Mutating an antibody Fv against a bacterial Rieske protein

The starting design was an antibody Fv modelled against a bacterial Rieske 2Fe-2S domain-containing protein. Every structure and binding effect described here was predicted by computation, not measured.

Target sequence: MGKSRENKRKPPREGRTITVGRAESVPVGRGATVKMKDGSEIALFNVGGQFHAIENFCPHKGYPIADSRLYGNIVECEHHGWRFDVRNGECYTKAGCSLERFDVAIEDGWIRITI

Starting design: VH: QVQLQQSGAELVRAGSSVKMSCKASGYDFTDHYMNWVKQRPGQGLEWIGYIFPKSGSKSYNEKFKGKTTLTVDRSSSTAYMQLRSLTSEDAAVYFCARLGYGLNIKTKYNTYSWGQGTTLTVSS VL: DIQMTQTTSSLSASLGDRVTISCRASQDLDVPFNWYQQKPDGTVKLLIYYDDDLQSGVPSRFSGSGSGTDYSLTISNLEHEDIATYFCQQSDPSQLTFGGGTKLEIK

The predicted pose of the binder on its target:
């Protein structure tokens, strides 16, 4: 981990929809980091052509998960193996440690996230 | 290596049309937006519009609607820009470019590249 | 419409200098801010993307900074190859806009 991760926490809720990029920027079976202007981050995953967005901040030690191994709908944090369902942020490893999810829509190839 | 190879310089009469090309190589042409940019002599850069080759979906800067038509030939990995009703204001260098479409998304799959430019001269 | 203004159109500096090129957006930007270099032969390449990220292959003496409406490109330890015109760009996909450019000359 190269930088302090405290300022990489999820963006504050505003109920606002933002356009974050093109769907082709994230190949099927891969994740990517969405970098917000305020320094916060969202983890975005392409599962079989469907996009899901959750916090990019593993509650264990704050490690990013966007580039972690993806098994279907499950992302596994590479440091300690914590597992999350990318569709809803549910933590399968420890109760009470679920991640917030964000609504994602695809419009004419553009990825839109509601924060 | 991504390359965008543009067609040669054009000298065209005022009032007529011109169509210039941008041949792409080194990447999957159909999966990436192609942008076009105008630069008049001694001036800045002006975005014209983009086309998404897979679908043919386009967006134009309002200033260039009616002046410009963007098309692609997917089989030859070539993007085209047609300018109609040429005037002296259209004399410029025109670039095709990949200008990044990942916006807020940090990924190694989002690349940037510019063609060498095509010079258009408009004669009376 | 987001306008990008580079009020300095031409800048003269010496080899080894540190120079700063400024760009102002007409409103706060939600979208990435990029910097491009255009060499005298017309060739254009990306230097900085998403405000401050350095493009692969670009020397580390280039850096980007800024937020909101005010953005800067800094070139440290100026070299002869840095003679170029520098353009800022905001990335709203519905209306990409560029600054007017700042031409850098070595005296």
């Amino acid at each position: 981990m190269g930088k302090s991760r405290e300022n990489k926490r999820k963006p504050p809720r505003e109920g606002r929809t933002i356009t974050v990029g093109r769907a082709e920027s994230v190949p099927v079976g891969r994740g990517a980091t969405v970098k917000m202007k305020d320094g916060s981050e969202i983890a975005l995953f392409n599962v079989g052509g469907q996009f899901h967005a959750i916090e990019n901040f593993c509650p264990h030690k704050g490690y990013p998960i966007a580039d972690s191994r993806l098994y279907g709908n499950i992302v596994e944090c590479e440091h300690h193996g914590w597992r999350f369902d990318v569709r809803n942020g549910e933590c399968y490893t420890k109760a009470g440690c679920s991640l917030e999810r964000f609504d994602v829509a695809i419009e004419d190839g553009w990825i839109r996230i509601t924060i | 290596q991504v390359q965008l190879q543009q067609s040669g310089a054009e000298l065209v009469r005022a009032g007529s049309s011109v169509k210039m090309s941008c041949k792409a190589s080194g990447y999957d042409f159909t999966d990436h937006y192609m942008n076009w940019v105008k630069q008049r002599p001694g001036q800045g850069l002006e975005w014209i519009g983009y086309i998404f080759p897979k679908s043919g979906s386009k967006s134009y800067n309002e200033k260039f609607k009616g002046k410009t038509t963007l098309t692609v030939d997917r089989s030859s990995s070539t993007a085209y820009m047609q300018l109609r009703s040429l005037t002296s204001e259209d004399a410029a260098v025109y670039f095709c470019a990949r200008l990044g479409y990942g916006l807020n998304i940090k990924t190694k799959y989002n690349t940037y590249s510019w063609g060498q430019g095509t010079t258009l001269t408009v004669s009376s | 419409d987001i306008q990008m203004t580079q009020t300095t159109s031409s800048l003269s500096a010496s080899l080894g200098d540190r120079v700063t090129i400024s760009c102002r957006a007409s409103q706060d930007l939600d979208v990435p801010f990029n910097w491009y270099q255009q060499k005298p032969d017309g060739t254009v390449k990306l230097l900085i993307y998403y405000d401050d990220d350095l493009q692969s292959g670009v020397p580390s003496r280039f850096s980007g900074s800024g937020s909101g409406t005010d953005y800067s490109l800094t070139i440290s330890n100026l070299e002869h190859e840095d003679i170029a015109t520098y353009f800022c760009q905001q990335s709203d996909p519905s209306q990409l806009t560029f600054g007017g450019g700042t031409k850098l000359e070595i005296k």

Numbering runs sequentially along each chain. Antibody residues are marked heavy or light, and unmarked residues belong to the target.

Heavy CDR3 lay along the target's strands, making backbone hydrogen bonds with V20, R22, T33 and K35, while heavy I105 nestled against V20, G21, S25, V26 and L44. Heavy Y33 met R22 and W110. Acidic light-chain residues formed salt bridges with R16, K35 and K37.

1. With light D30E, P32Q and Y50E, predicted affinity fell. Light E30 kept the R16 salt bridge and reached I18 and I115, while light Q32 only grazed K37. Light E50 lost the tyrosine's packing and hydrogen bond with K35, which may have outweighed the gains.

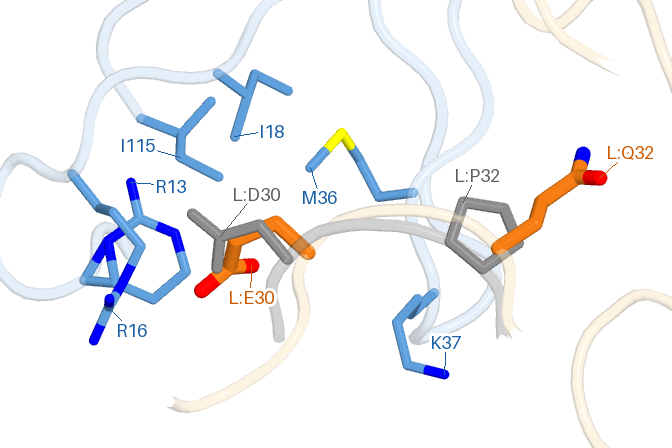
Light D30E and P32Q near R16, I18 and K37, with the old binder laid onto the new pose (old side chains gray, new orange, target residues blue). Throughout, dashed lines are the polar contacts of just the one model drawn; the description keeps to bonds found in a majority of the models.

2. Heavy D31E and I105T with light D53G came out far behind in the prediction. The variant could not be placed reliably. Threonine probably suited the greasy patch around V20 poorly, and glycine could not replace light D53's salt bridge to K35.

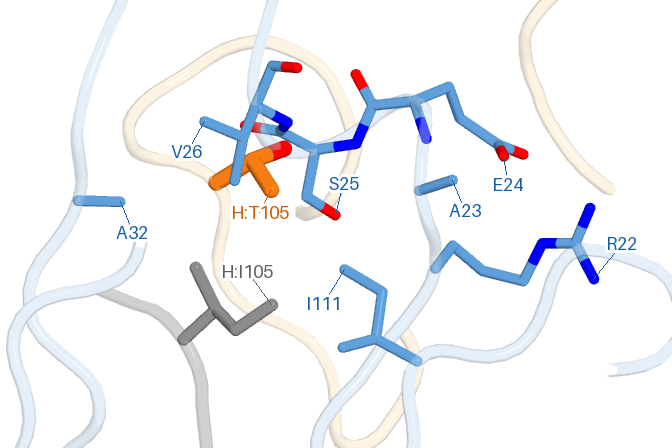
Heavy I105T near S25, V26 and A32, overlaid on the earlier design's pose.

3. Heavy D31R, Y33H and L103W lowered predicted affinity. Histidine preserved the tyrosine's contacts, but tryptophan lost T19, and heavy I105 slipped off S25 and V26. The bulky indole may have displaced the loop.

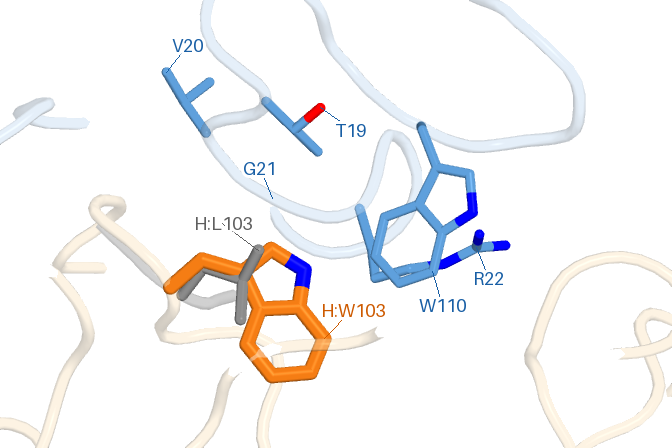
Heavy L103W beside T19, V20, G21 and W110.

4. For heavy Y101F and L103S with light Y50P, predicted affinity fell steeply. No dependable pose emerged. Plausibly, serine was too small and polar to replace leucine against V20 and W110, and proline sacrificed light Y50's hold on K35.

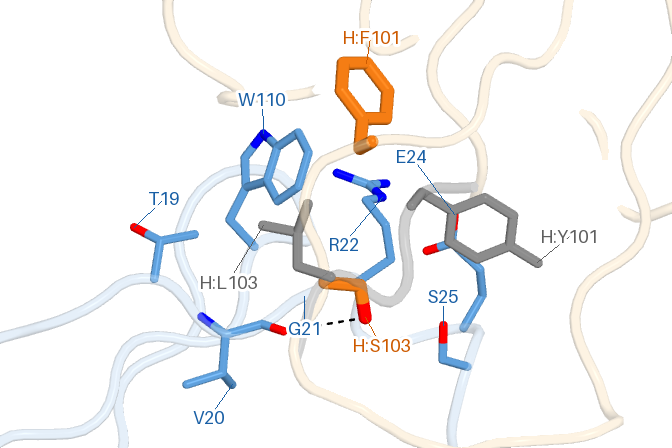
Heavy Y101F and L103S near V20, R22, E24 and W110.

5. The variant carrying heavy I105W and Y109L with light P93Y finished far behind in the prediction. Its placement was uncertain, though tryptophan may have been too large for the space heavy I105 occupied between V20, V26 and L44.

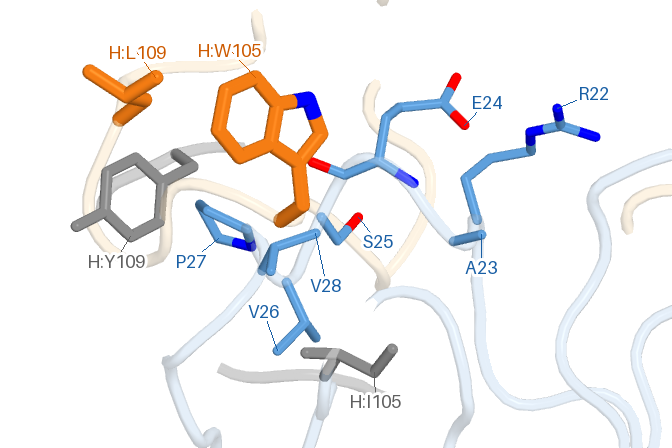
Heavy I105W and Y109L near S25, V26 and P27, overlaid on the earlier design's pose.

6. With heavy N104L and T107F plus light P93E, predicted affinity rose sharply, and this became the working design. Heavy L104 kept the backbone bonds to V20 and K35 while offering V20 a nonpolar neighbour. Heavy F107 traded a hydrogen bond to S25 for packing that extended to V26. Light E93 retained the proline's W110 contact, adding a hydrogen bond to T19 and a salt bridge to R112. Heavy Y33, S55 and S57 also gained hydrogen bonds to E24. Any of the three mutations could have contributed.

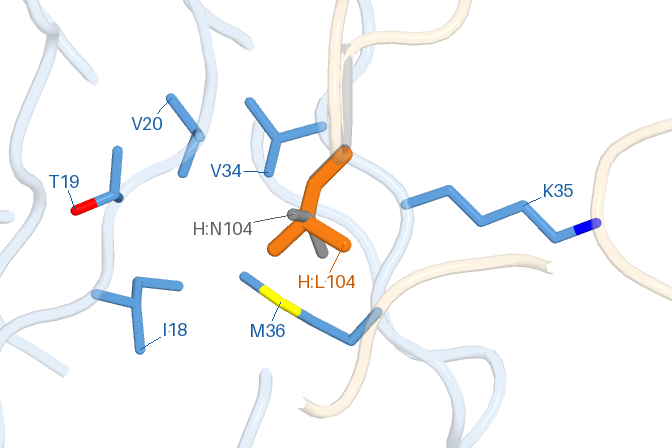
Heavy N104L among I18, V20, V34 and K35.

7. Heavy Y101K and I105K with light Q55Y landed far behind the new working design in the prediction, without a trustworthy pose. Of the replaced residues, only heavy I105 had steadily touched the target, so placing a charge against V20 was the likeliest problem.

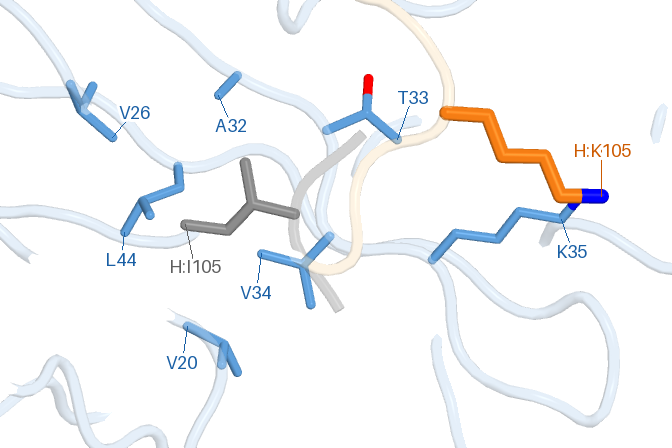
Heavy I105K near V20, V26 and L44, overlaid on the earlier design's pose.

8. After heavy L104F and I105V with light D51I, predicted affinity dropped heavily. Heavy F104 lost the backbone bond to K35, the shorter heavy V105 no longer reached G21, and light I51 gave up the K37 salt bridge. Both strand pairing and charge pairing appeared to suffer.

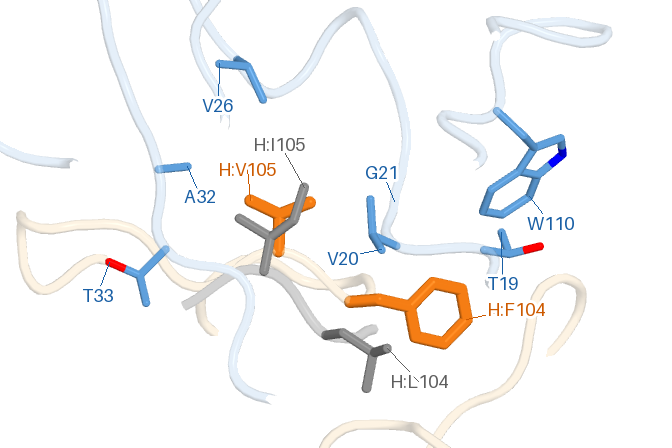
Heavy I105V and L104F beside T19, V20 and G21.

9. Heavy S57T, I105K and T111K put the variant far behind in the prediction. There was no reliable structure to inspect, but lysine again replaced the isoleucine facing V20, consistent with that patch disfavoring charge.

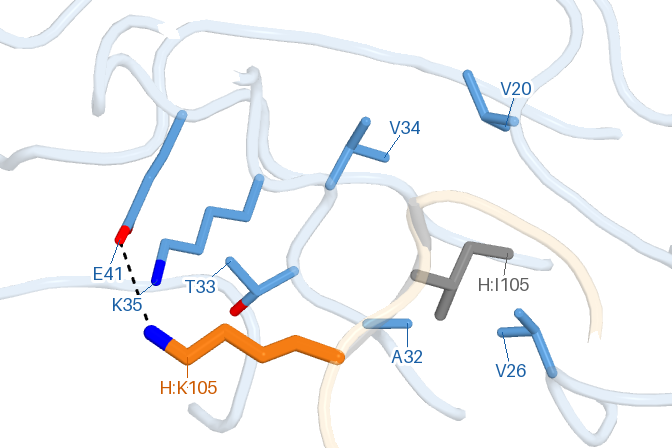
Heavy I105K near V20, V26 and V34.

10. When heavy Y33Q and I105V were combined with light V31D, predicted affinity fell a long way, and the pose was unresolved. Heavy Y33 had both packed and hydrogen-bonded with R22 and E24, so losing its ring may have compounded the trimming of heavy I105.

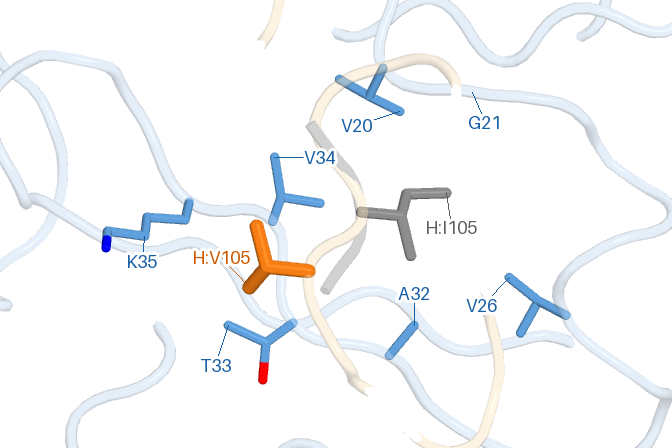
Heavy I105V near V20, G21 and V26.

11. Heavy L103V with light D51Y and E93W trailed badly in the prediction. Valine touched only G21, where leucine had covered T19, V20 and W110. Light Y51 still met K37 but could not pair with its charge, and light W93 made no lasting contact. Losing the K37 and R112 salt bridges probably hurt.

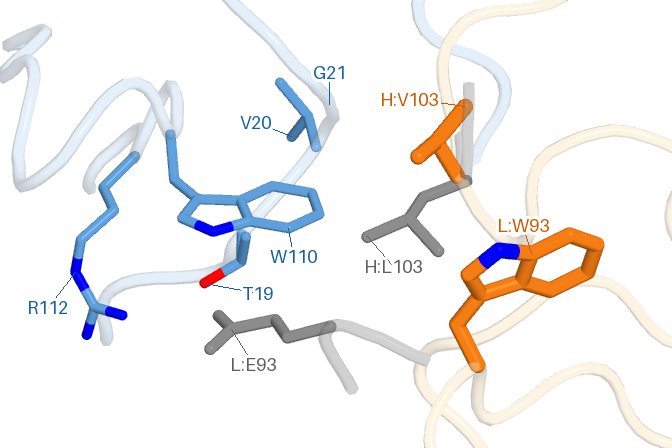
Heavy L103V and light E93W near T19, W110 and R112.

12. With heavy S57H and L104W plus light P32I, predicted affinity fell. Heavy W104 kept its backbone bonds and spread onto I18, V34 and M36, while light I32 only brushed K37. Heavy H57 switched from E24 to R22, and heavy S55 also released E24. Those losses may have cancelled the extra packing, but the contacts gave no clear explanation.

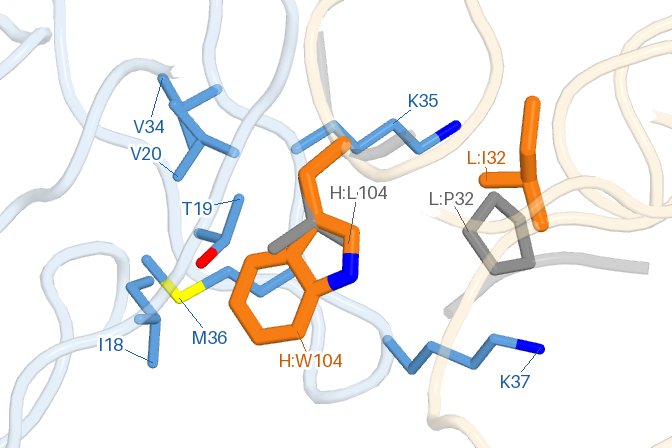
Heavy L104W and light P32I near I18, V34, M36 and K37.

13. Heavy L104G and F107T with light D30G came out far behind in the prediction. Heavy G104 maintained the backbone bonds but had no side chain to rest against V20. Heavy T107 regained its S25 hydrogen bond and lost V26, light G30 lost the R16 salt bridge, and heavy-chain hydrogen bonds to E24 disappeared. Backbone pairing alone seemed insufficient.

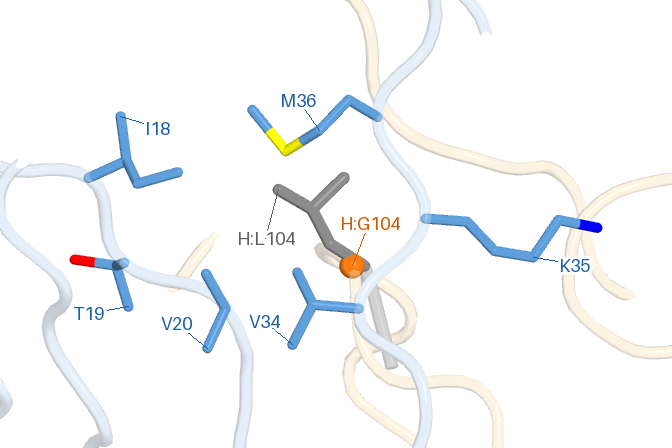
Heavy L104G beside V20, V34 and K35.

14. Heavy K58I with light P32F and Q55Y came out ahead in the prediction and became the working design. Where proline had hardly reached K37, light F32 lay against both K35 and K37, whose long aliphatic stems suit an aromatic ring. Heavy I105 also regained S25 and V26. Neither of the other mutated residues contacted the target steadily, making the phenylalanine the likeliest contributor, although it was never tested alone.

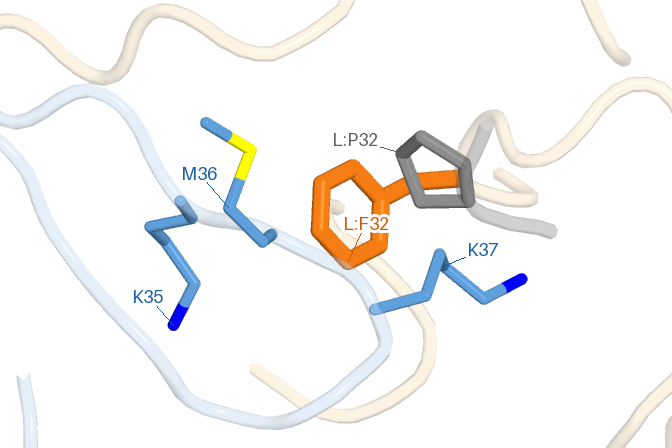
Light P32F alongside K35, M36 and K37.

15. On that background, heavy Y33W with light V31E and D53W sent predicted affinity sharply down. No convincing pose was found. Tryptophan could not reproduce light D53's salt bridge to K35, and the larger ring at heavy 33 may have crowded R22.

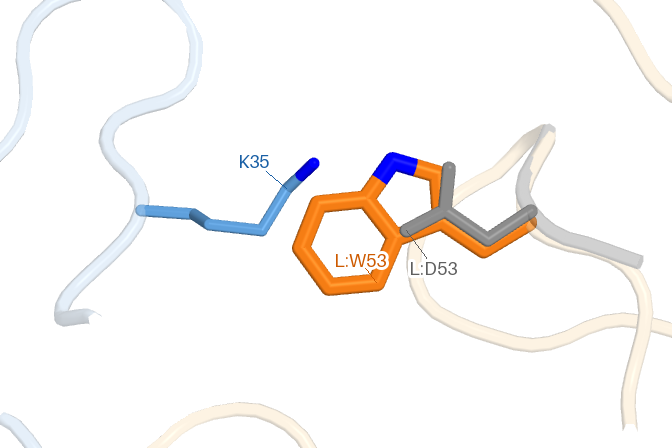
Light D53W next to K35, overlaid on the earlier design's pose.

16. For heavy F52Y, I105T and Y109R, the prediction put the variant far behind, with its position unsettled. Threonine again made a hydrophobic anchor smaller and more polar, and arginine may have been repelled by R30, which heavy Y109 had leaned against.

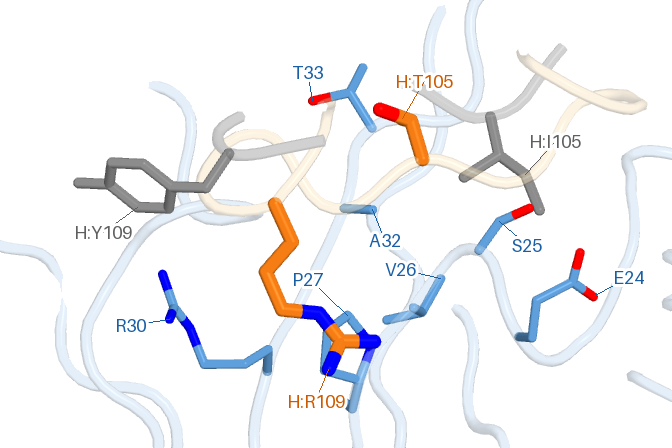
Heavy I105T and Y109R near V26, P27 and R30, overlaid on the earlier design's pose.

17. Heavy K106S with light Y50D and E93D produced a large fall in predicted affinity. Heavy S106 kept the backbone bond to T33 but lost K35, while light D50 gained a salt bridge to that lysine. Light D93 still touched W110 but lost T19 and R112, suggesting that aspartate had the charge for this site without the reach.

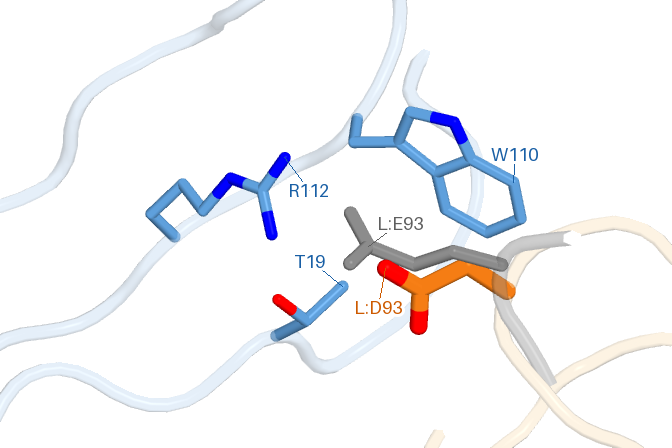
Light E93D near T19, W110 and R112.

The best design overall was variant 14, far ahead of the start in the prediction and with a confidently modelled interface. It carried heavy K58I, N104L and T107F, and light P32F, Q55Y and P93E.

Final design: VH: QVQLQQSGAELVRAGSSVKMSCKASGYDFTDHYMNWVKQRPGQGLEWIGYIFPKSGSISYNEKFKGKTTLTVDRSSSTAYMQLRSLTSEDAAVYFCARLGYGLLIKFKYNTYSWGQGTTLTVSS VL: DIQMTQTTSSLSASLGDRVTISCRASQDLDVFFNWYQQKPDGTVKLLIYYDDDLYSGVPSRFSGSGSGTDYSLTISNLEHEDIATYFCQQSDESQLTFGGGTKLEIK

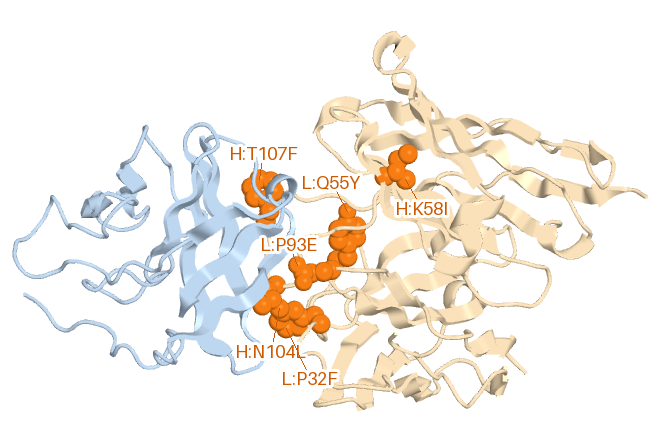
The whole final complex, with the target pale blue, the binder pale orange and side chains that differ from the start as orange spheres.

Because mutations always came in groups, the preferences at each position are inferences. The predictions favored a heavy CDR3 that paired its backbone with V20, T33 and K35 and covered the neighbouring surface with well-fitted hydrophobic side chains. That meant leucine at heavy 103 against W110, leucine at heavy 104 against V20, and phenylalanine at heavy 107, which ended up beside P27, R30 and A32. Isoleucine at heavy 105 looked especially important, since every variant replacing it fell far behind.

Around that core, the predictions favored heavy Y33 against R22 and E24, aromatic rings at light 32 and 50 along the target's lysines, and aspartates at light 51 and 53 to pair with K37 and K35. At light 93 they favored glutamate, long enough to reach R112. They argued against polar or charged residues at heavy 105, against enlarging or shrinking heavy 103 to 105, and against giving up the salt bridges to K35, K37 and R112.